# Matching Two Helices to a Greasy, Arginine-Studded Surface

How does a small protein hold on to a surface that is both oily and strongly positive? The target is a DAGKc domain-containing protein from Myxococcota. Its site is built from helices, where leucines, valines and a phenylalanine lie among several arginines. A binder has to cover the oily side chains and also answer the charges. No design here has been made or tested: the structures and the effects on binding are all computed.

Target sequence: MSTLFTIMNPAAGGGRARECFGDARERIERAGIDLEVHETEGPGHAREIAREARQSGVSRFLAVGGDGTSFEVVDGIFGTGPGEPGDLSDDRPTPTLAMLPLGTGNSFLRDFDIDTTDLAIEAIARGRERSCDVIRVKHRDGVIHYINLLSIGFTADAGGLMNRRFKALGPAGYVLATVVCTARLKHPVFPMRLDGGDLDDRPAVLLSFSNSKFTGGTMMMAPAADVGDGELDVIRVGDLSRVGLLRTFPKIFTGKHVGEPGVEATRAKRVELEGLGELECMVDGEVIPLTLEALEVVPGALKVIA

Starting design: ELSEEEFEEKLERLAERLFRKAEKFAENYDEMSPEEREEEMEALLGAHKLLLEAIFSNDDDILDRLEEAIDAI

Predicted starting complex, target first:
């Protein structure tokens, strides 16, 4: 009987987590897979549980929740604890991660056309493993890891504004944050080098460093991304006008934004960022203040059940 | 009936007015009551929706509705 070390966010999906998980657990266990369940108690806890389990020799994980839970589990599996380097060169088996979304799709699983909970359960029961890349982020205060994308500029600004000011307005508050950020549209410079190349210091509304195609559940930021090709996709939205941004933004949901003037898509194995200072970053849907230094692809670092 | 160029010019002028209203809302947000915040938010989002419709439909009638929505903010 195989076992998945299961990290479950009981607060996910507005409380639907417990109901959806009970049925899913029965179906998974009927397929001969045992689940060792550990419930999270709040933000950051999934990361701690995953890190401790990985340090104890666990190599097979199940994340139950949304993209934020999956992010914390991945970051915990590969992250450094106090004093620990981000070294992935030990003799332990490559970690395996399964993901069970709670009543919605999972952004990473959408790359495999797994966009319902039932399809995710079926994938877990089949146990097919896919070799997937992980992105390592070096920043001033340490290292983090992600599997979907990191973005800076407009998307992070809107997420940050929502968190700081409009949270009490509920879901409409995020839409309001995007309206305000559009009204205040900025064209910052994010000096970067792709694979040791020339410095790119052109103004940009948004940069995305994508491993997978999707973020935010349904936004196809990087339509050409491949989670297993050893590269990340750099999506650059240039210095568009405010109306130009409004014309381009809805196209992200189908990936058609990359065909628009002012939107560039490039591939790289390593991105170096220079002189940015601390800024808000959207990392797999979480807004985190970071002083970014470098992003690099860690090829095949994760096996994903999909 | 507006030419394509005239439509675009009017659209950009109305968009600028709406963006000015959104900036003012953000500047005044902390001094508003919860009821005022919700009322102003709903008005801004309603006008923003009309702006998006105008961008993608090119319908002259939507510009009039957009202007009225902006004036009501």

The binder places two helices on the site. On helix 1, Phe19, Phe25, Ala26 and Tyr29 meet the target's oily residues and Arg165, while Glu8, Glu16 and Asp30 form salt bridges with Arg247, Arg242 and Arg165. Helix 2 adds mostly oily contacts, from Met41 to Phe56.

## 1. Ala26 to Asp

What happens when a small, neutral residue on helix 1, beside target Arg165 and Val180, becomes acidic? The mutation Ala26 to Asp is predicted to be helpful, and it enters the working design. Ala26 touches Val180, and its backbone hydrogen-bonds to Arg165. Asp26 keeps both contacts and adds salt bridges to Arg165 and Arg184. The likely reason is charge: an acid now faces two bases.

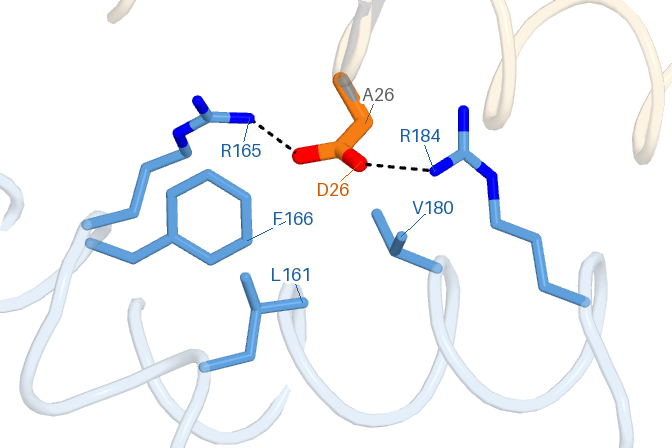
Close-up of Ala26 to Asp, with target residues Leu161, Arg165, Phe166, Val180 and Arg184. Only one of the repeated predictions is pictured each time, with dashes for its possible hydrogen bonds; the discussion ignores those that don't recur across predictions.

## 2. Phe19 to Leu and Tyr29 to Phe

Can helix 1 give up an aromatic ring at 19 and a hydroxyl at 29 together? The pair is predicted to be harmless, ranking level with the working design, which stays as it is. Leu19 still covers Thr182, Ala183, Arg242 and Leu246. Phe29 loses the side-chain hydrogen bond to the backbone of Arg165 and the contact with Leu169, but stays against Arg165 and Phe166. Perhaps enough oily contact survives at both positions.

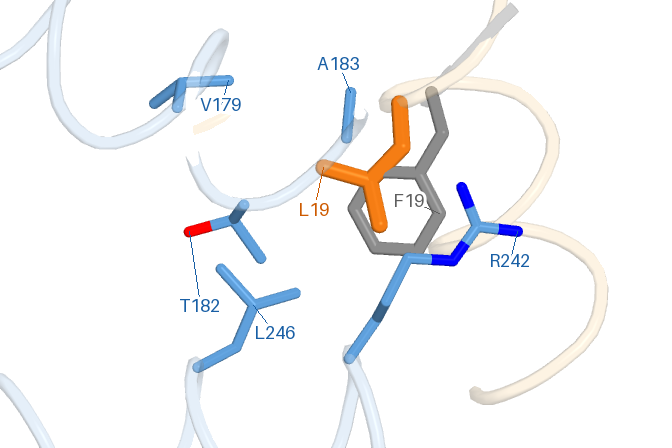
Close-up of Phe19 to Leu, with target residues Val179, Thr182, Ala183, Arg242 and Leu246.

## 3. Leu11 to Trp

Leu11, on helix 1, only grazes target Arg247. Would a much larger side chain use that space better? Leu11 to Trp ranks lower, so Leu11 stays. Trp11 does reach Val243, Leu246 and Arg247, but other contacts shift: Phe25 loses Leu176, Met41 trades Ala172 for Phe166, and Glu23 leaves Arg184 for a salt bridge with Arg242. The bulk of tryptophan may cost more in disturbed neighbors than it earns.

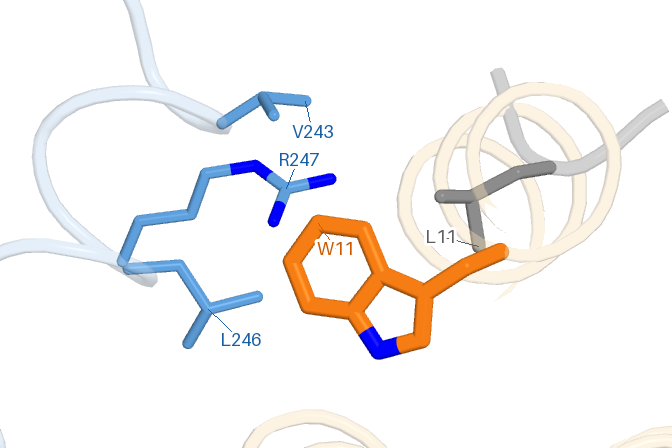
Close-up of Leu11 to Trp, with target residues Val243, Leu246 and Arg247.

## 4. Glu16 to Asp and Phe25 to Tyr

Here one acid on helix 1 gets shorter and one aromatic ring gains a hydroxyl. Is that a gain or a loss? Together, the mutations are expected to help, and both join the working design. Yet the listed contacts hardly explain it. Asp16 keeps the salt bridge to Arg242, Tyr25 keeps Phe166 and Leu176, and nearby Glu23 and Glu27 each lose a polar contact with Arg184. Nothing separates the two mutations, so the credit stays shared.

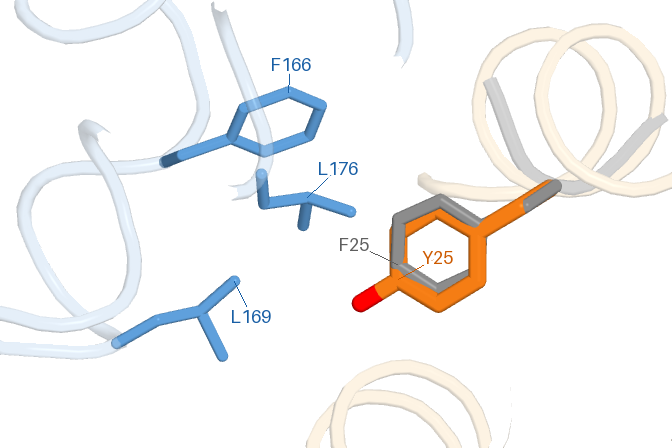
Close-up of Phe25 to Tyr, with target residues Phe166, Leu169 and Leu176.

## 5. Met41 to Phe

Met41, on helix 2, lies against Leu169, Ala172 and Leu176. Does a rigid ring fill the same place as a flexible chain? Met41 to Phe is predicted to be very harmful, and methionine is kept. The model no longer places the binder with confidence, so no new contacts can be read. Since both side chains are oily, shape is a likelier culprit than polarity.

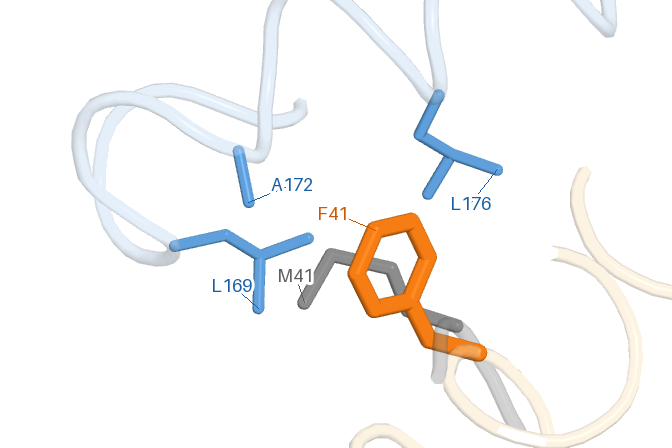
Close-up of Met41 to Phe, with target residues Leu169, Ala172 and Leu176.

## 6. Ala22 to Leu and Glu23 to Tyr

Do two larger side chains in the middle of helix 1 improve its cover? This pair ranks lower, and the working design keeps Ala22 and Glu23. Leu22 gains firmer contact with Val179 and Ala183, but Tyr23 keeps only Arg184 of Glu23's two partners, losing Ala183. On helix 2, Leu45 also loses Val175. Added bulk and a lost negative charge could each be to blame, and the pair cannot tell them apart.

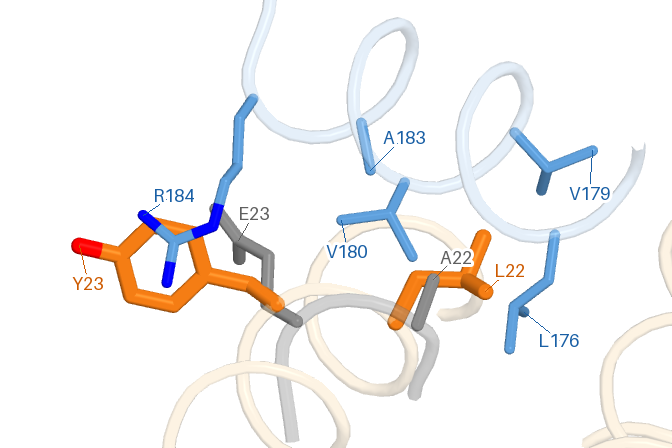
Close-up of Ala22 to Leu and Glu23 to Tyr, with target residues Leu176, Val179, Val180, Ala183 and Arg184.

## 7. Leu44 to Ile

Leu44, on helix 2, sits at the edge of contact with Leu176. Does the branching of its side chain matter? Leu44 to Ile is predicted to be harmless, with no real change in rank, and leucine remains. Ile44 touches Leu176 and Val179 just as lightly, although Glu12 loses Val243 and His48 loses Leu246. The two residues are equally oily and alike in size, which may be why the swap is neutral.

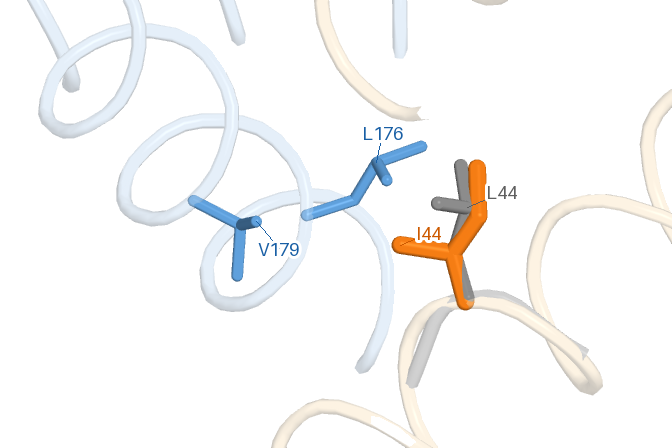
Close-up of Leu44 to Ile, with target residues Leu176 and Val179.

## 8. Glu27 to Asp

Glu27 lies near target Arg184 on helix 1 without a firm contact. Would a shorter acid do better? Glu27 to Asp ranks about even, so it is not carried forward. Asp27 forms a salt bridge with Arg184, and the backbone of Glu23 hydrogen-bonds to the same arginine. Asp26 already pairs with Arg184, so another acid there may add little.

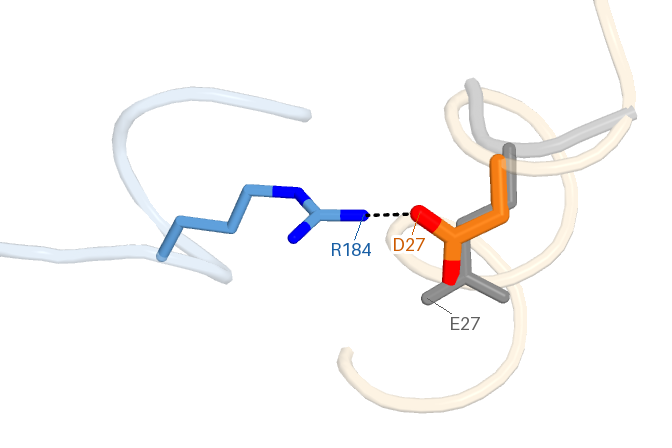
Close-up of Glu27 to Asp, with target residue Arg184.

## 9. Phe19 to Leu and Leu44 to Glu

What if leucine at 19 comes with a charge at 44, near oily Leu176? The combination is predicted to be very harmful, and neither mutation is kept. The binder's placement becomes uncertain, so the contacts offer no explanation. A charged side chain beside an oily patch is a plausible cause, but this pair alone cannot prove it.

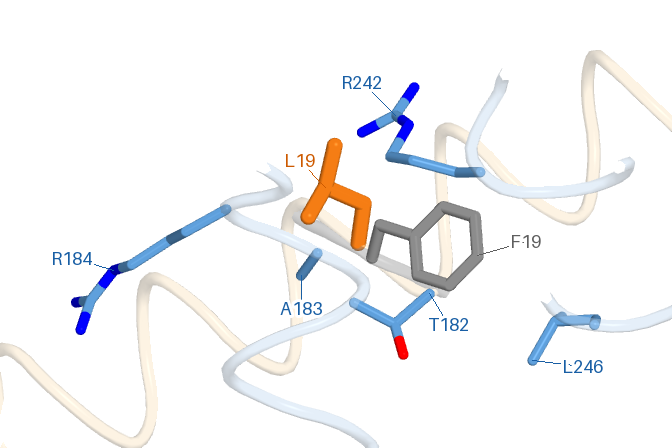
Close-up of Phe19 to Leu, laid onto the earlier design's pose, with target residues Thr182, Ala183, Arg184, Arg242 and Leu246.

## 10. Phe19 to Leu

And leucine at 19 by itself? It is predicted to be harmless, though the working design retains Phe19. Leu19 swaps Leu246 for Val179 and keeps Thr182, Ala183 and Arg242; His48 and Leu52 also lose Leu246. An oily side chain of either shape seems to serve here. That points to Leu44 to Glu as the source of the previous step's large loss, at least when Leu19 is present.

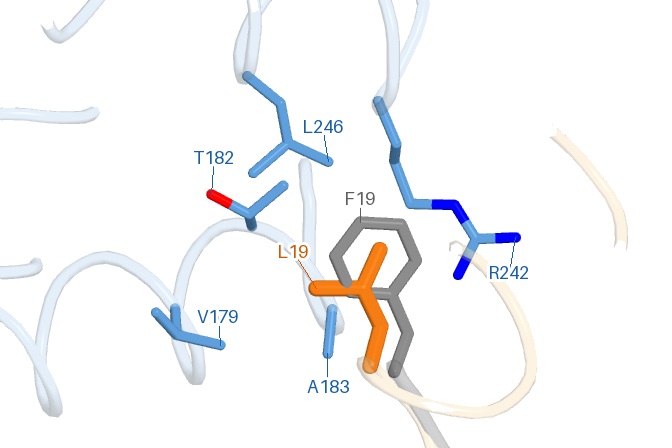
Close-up of Phe19 to Leu, with target residues Val179, Thr182, Ala183, Arg242 and Leu246.

## 11. Glu12 to Ile

Glu12, on helix 1, rests against oily Val243. Should an oily residue suit it better? Glu12 to Ile is predicted to be very harmful, and the glutamate stays. Ile12 has only a faint contact with Val243. Losing a negative charge on an arginine-rich site may matter too, but such a small change in contacts does not account for so large a drop.

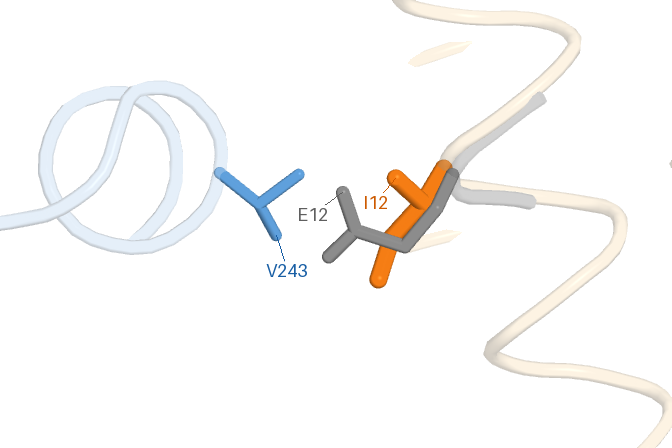
Close-up of Glu12 to Ile, with target residue Val243.

## 12. Tyr29 to Phe

Is the hydroxyl of Tyr29 worth keeping for its hydrogen bond to the backbone of Arg165? Tyr29 to Phe alone ranks about the same, and the tyrosine stays in place. Phe29 loses that bond but keeps Arg165 and Phe166 and adds Leu169. The aromatic ring probably matters more here than the hydroxyl.

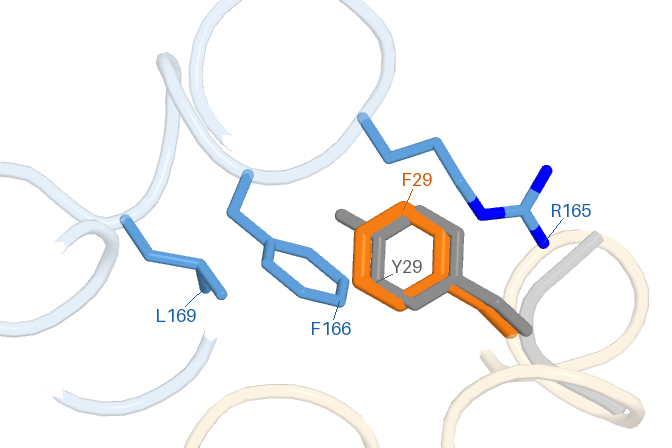
Close-up of Tyr29 to Phe, with target residues Arg165, Phe166 and Leu169.

## 13. Glu4 to Pro

Near the start of helix 1, Glu4 has no steady contact with the target. Can it become proline, a residue that often disrupts helices? Glu4 to Pro is predicted to be harmless, and the working design does not change. No contact is lost because none was there, and a helix end usually tolerates proline better than its middle.

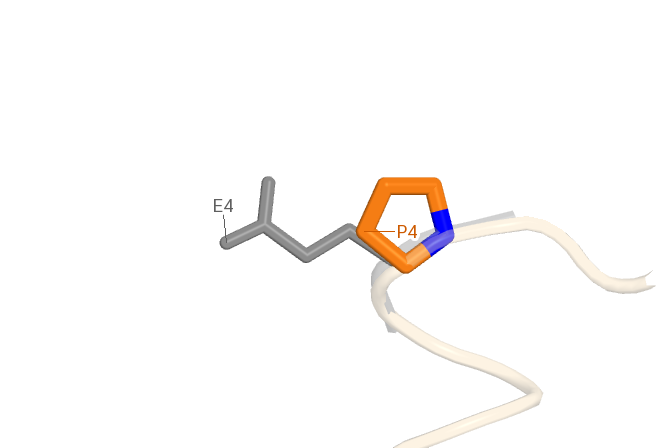
Close-up of Glu4 to Pro, with no target residue close enough to be drawn.

## 14. Asp26 to Gln

Does position 26 need a charge, or will any polar side chain do? Asp26 to Gln is predicted to be very harmful, so the aspartate remains. Gln26 keeps the backbone hydrogen bond to Arg165 and the contact with Val180, but both salt bridges, to Arg165 and Arg184, disappear. Glutamine is polar but neutral, so the missing charge is the likeliest reason.

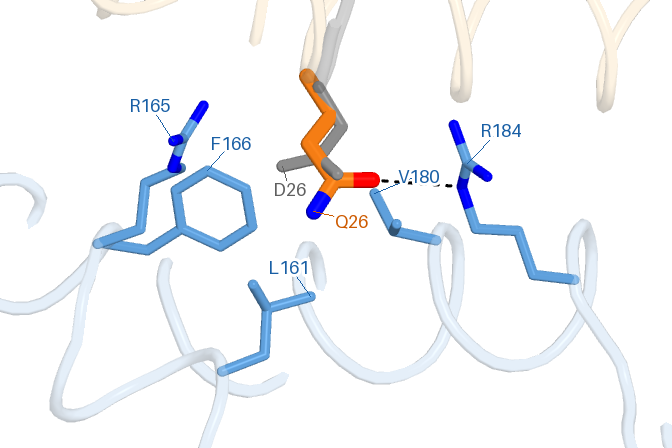
Close-up of Asp26 to Gln, with target residues Leu161, Arg165, Phe166, Val180 and Arg184.

## 15. Arg37 to Phe

Arg37, on helix 2, scarcely meets Leu169. Would an aromatic ring make more of this oily area? Arg37 to Phe is predicted to be very harmful, and arginine is kept. Phe37 does gain Phe166 and Leu169, while Tyr25 loses Phe166 and Met41 loses Ala172. The new ring may crowd out contacts already in place, though that hardly explains the size of the loss.

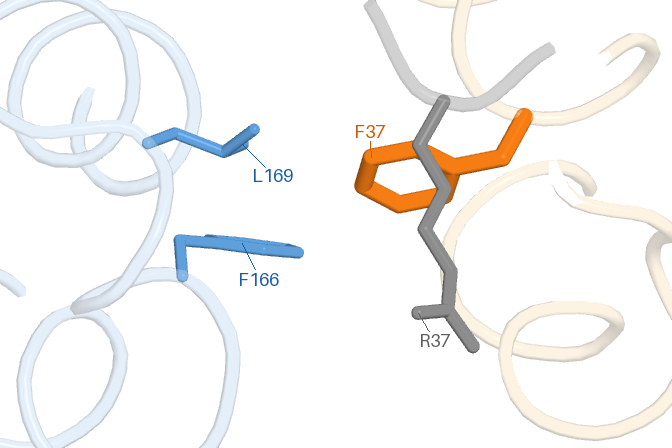
Close-up of Arg37 to Phe, with target residues Phe166 and Leu169.

## 16. Asp30 to Glu

Asp30 forms a salt bridge with Arg165 from helix 1. Does a slightly longer acid hold it as well? Asp30 to Glu is predicted to be harmless, and aspartate stays. Glu30 makes the same salt bridge, which suggests that the charge counts for more than the length.

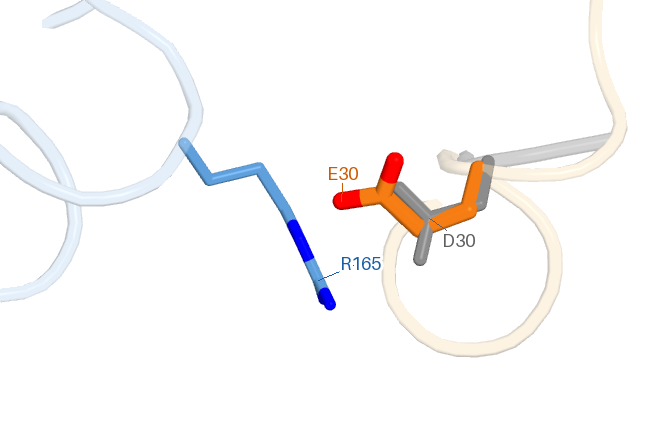
Close-up of Asp30 to Glu, with target residue Arg165.

## 17. Glu8 to Trp and Asp26 to Tyr

Can two aromatic rings on helix 1 replace two acids? The pair is expected to hurt, and the working design keeps both acids. Trp8 rests more firmly on Arg247, and Tyr26 touches Leu161, Arg165, Val180 and Arg184. Still, the salt bridges from position 26 are gone, as they are with glutamine. That loss of charge is a reasonable suspect, but the share due to Trp8 is unknown.

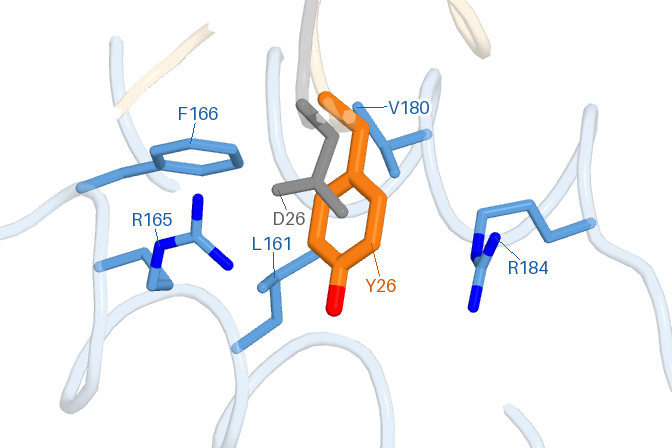
Close-up of Asp26 to Tyr, with target residues Leu161, Arg165, Phe166, Val180 and Arg184.

## The design that ranks highest

The best-ranked design carries Glu16 to Asp, Phe25 to Tyr and Ala26 to Asp, and its interface is modelled with confidence.

Final design: ELSEEEFEEKLERLADRLFRKAEKYDENYDEMSPEEREEEMEALLGAHKLLLEAIFSNDDDILDRLEEAIDAI

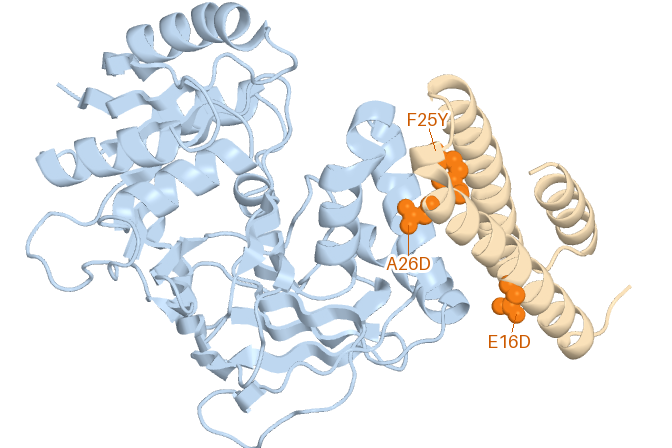
The whole final complex, with the target in pale blue, the binder in pale orange and the side chains that differ from the start as orange spheres.

## What this target wants from a binder

The predictions favor acids on helix 1 facing the target's arginines. Position 26 is the clearest case: aspartate pairs with Arg165 and Arg184, and neutral glutamine is predicted to be much worse. Position 30 accepts either acid opposite Arg165. Position 16 holds Arg242 with either acid, though the benefit of Asp16 cannot be separated from that of Tyr25. Glu12 is also best kept, for reasons the contacts leave unclear.

Between the charges, the site favors oily or aromatic side chains. Position 19 accepts phenylalanine or leucine, position 29 tyrosine or phenylalanine, and position 25 an aromatic ring. On helix 2, Met41 covers Leu169, Ala172 and Leu176, and position 44 takes leucine or isoleucine. Leu45, His48, Leu51, Leu52, Ile55 and Phe56 supply the rest of that helix's contacts, but none of them is varied here, so their needs remain open.

What should be avoided? The predictions warn against removing the acid at 26, and against adding bulky rings at 11, 37 or 41, even where they gain contacts. A charge at 44 also looks costly, though it is seen only alongside Leu19. Larger side chains at 22 and 23 rank lower as a pair, with the blame unassigned. More contact is not always better: a new side chain also has to leave its neighbors' contacts intact.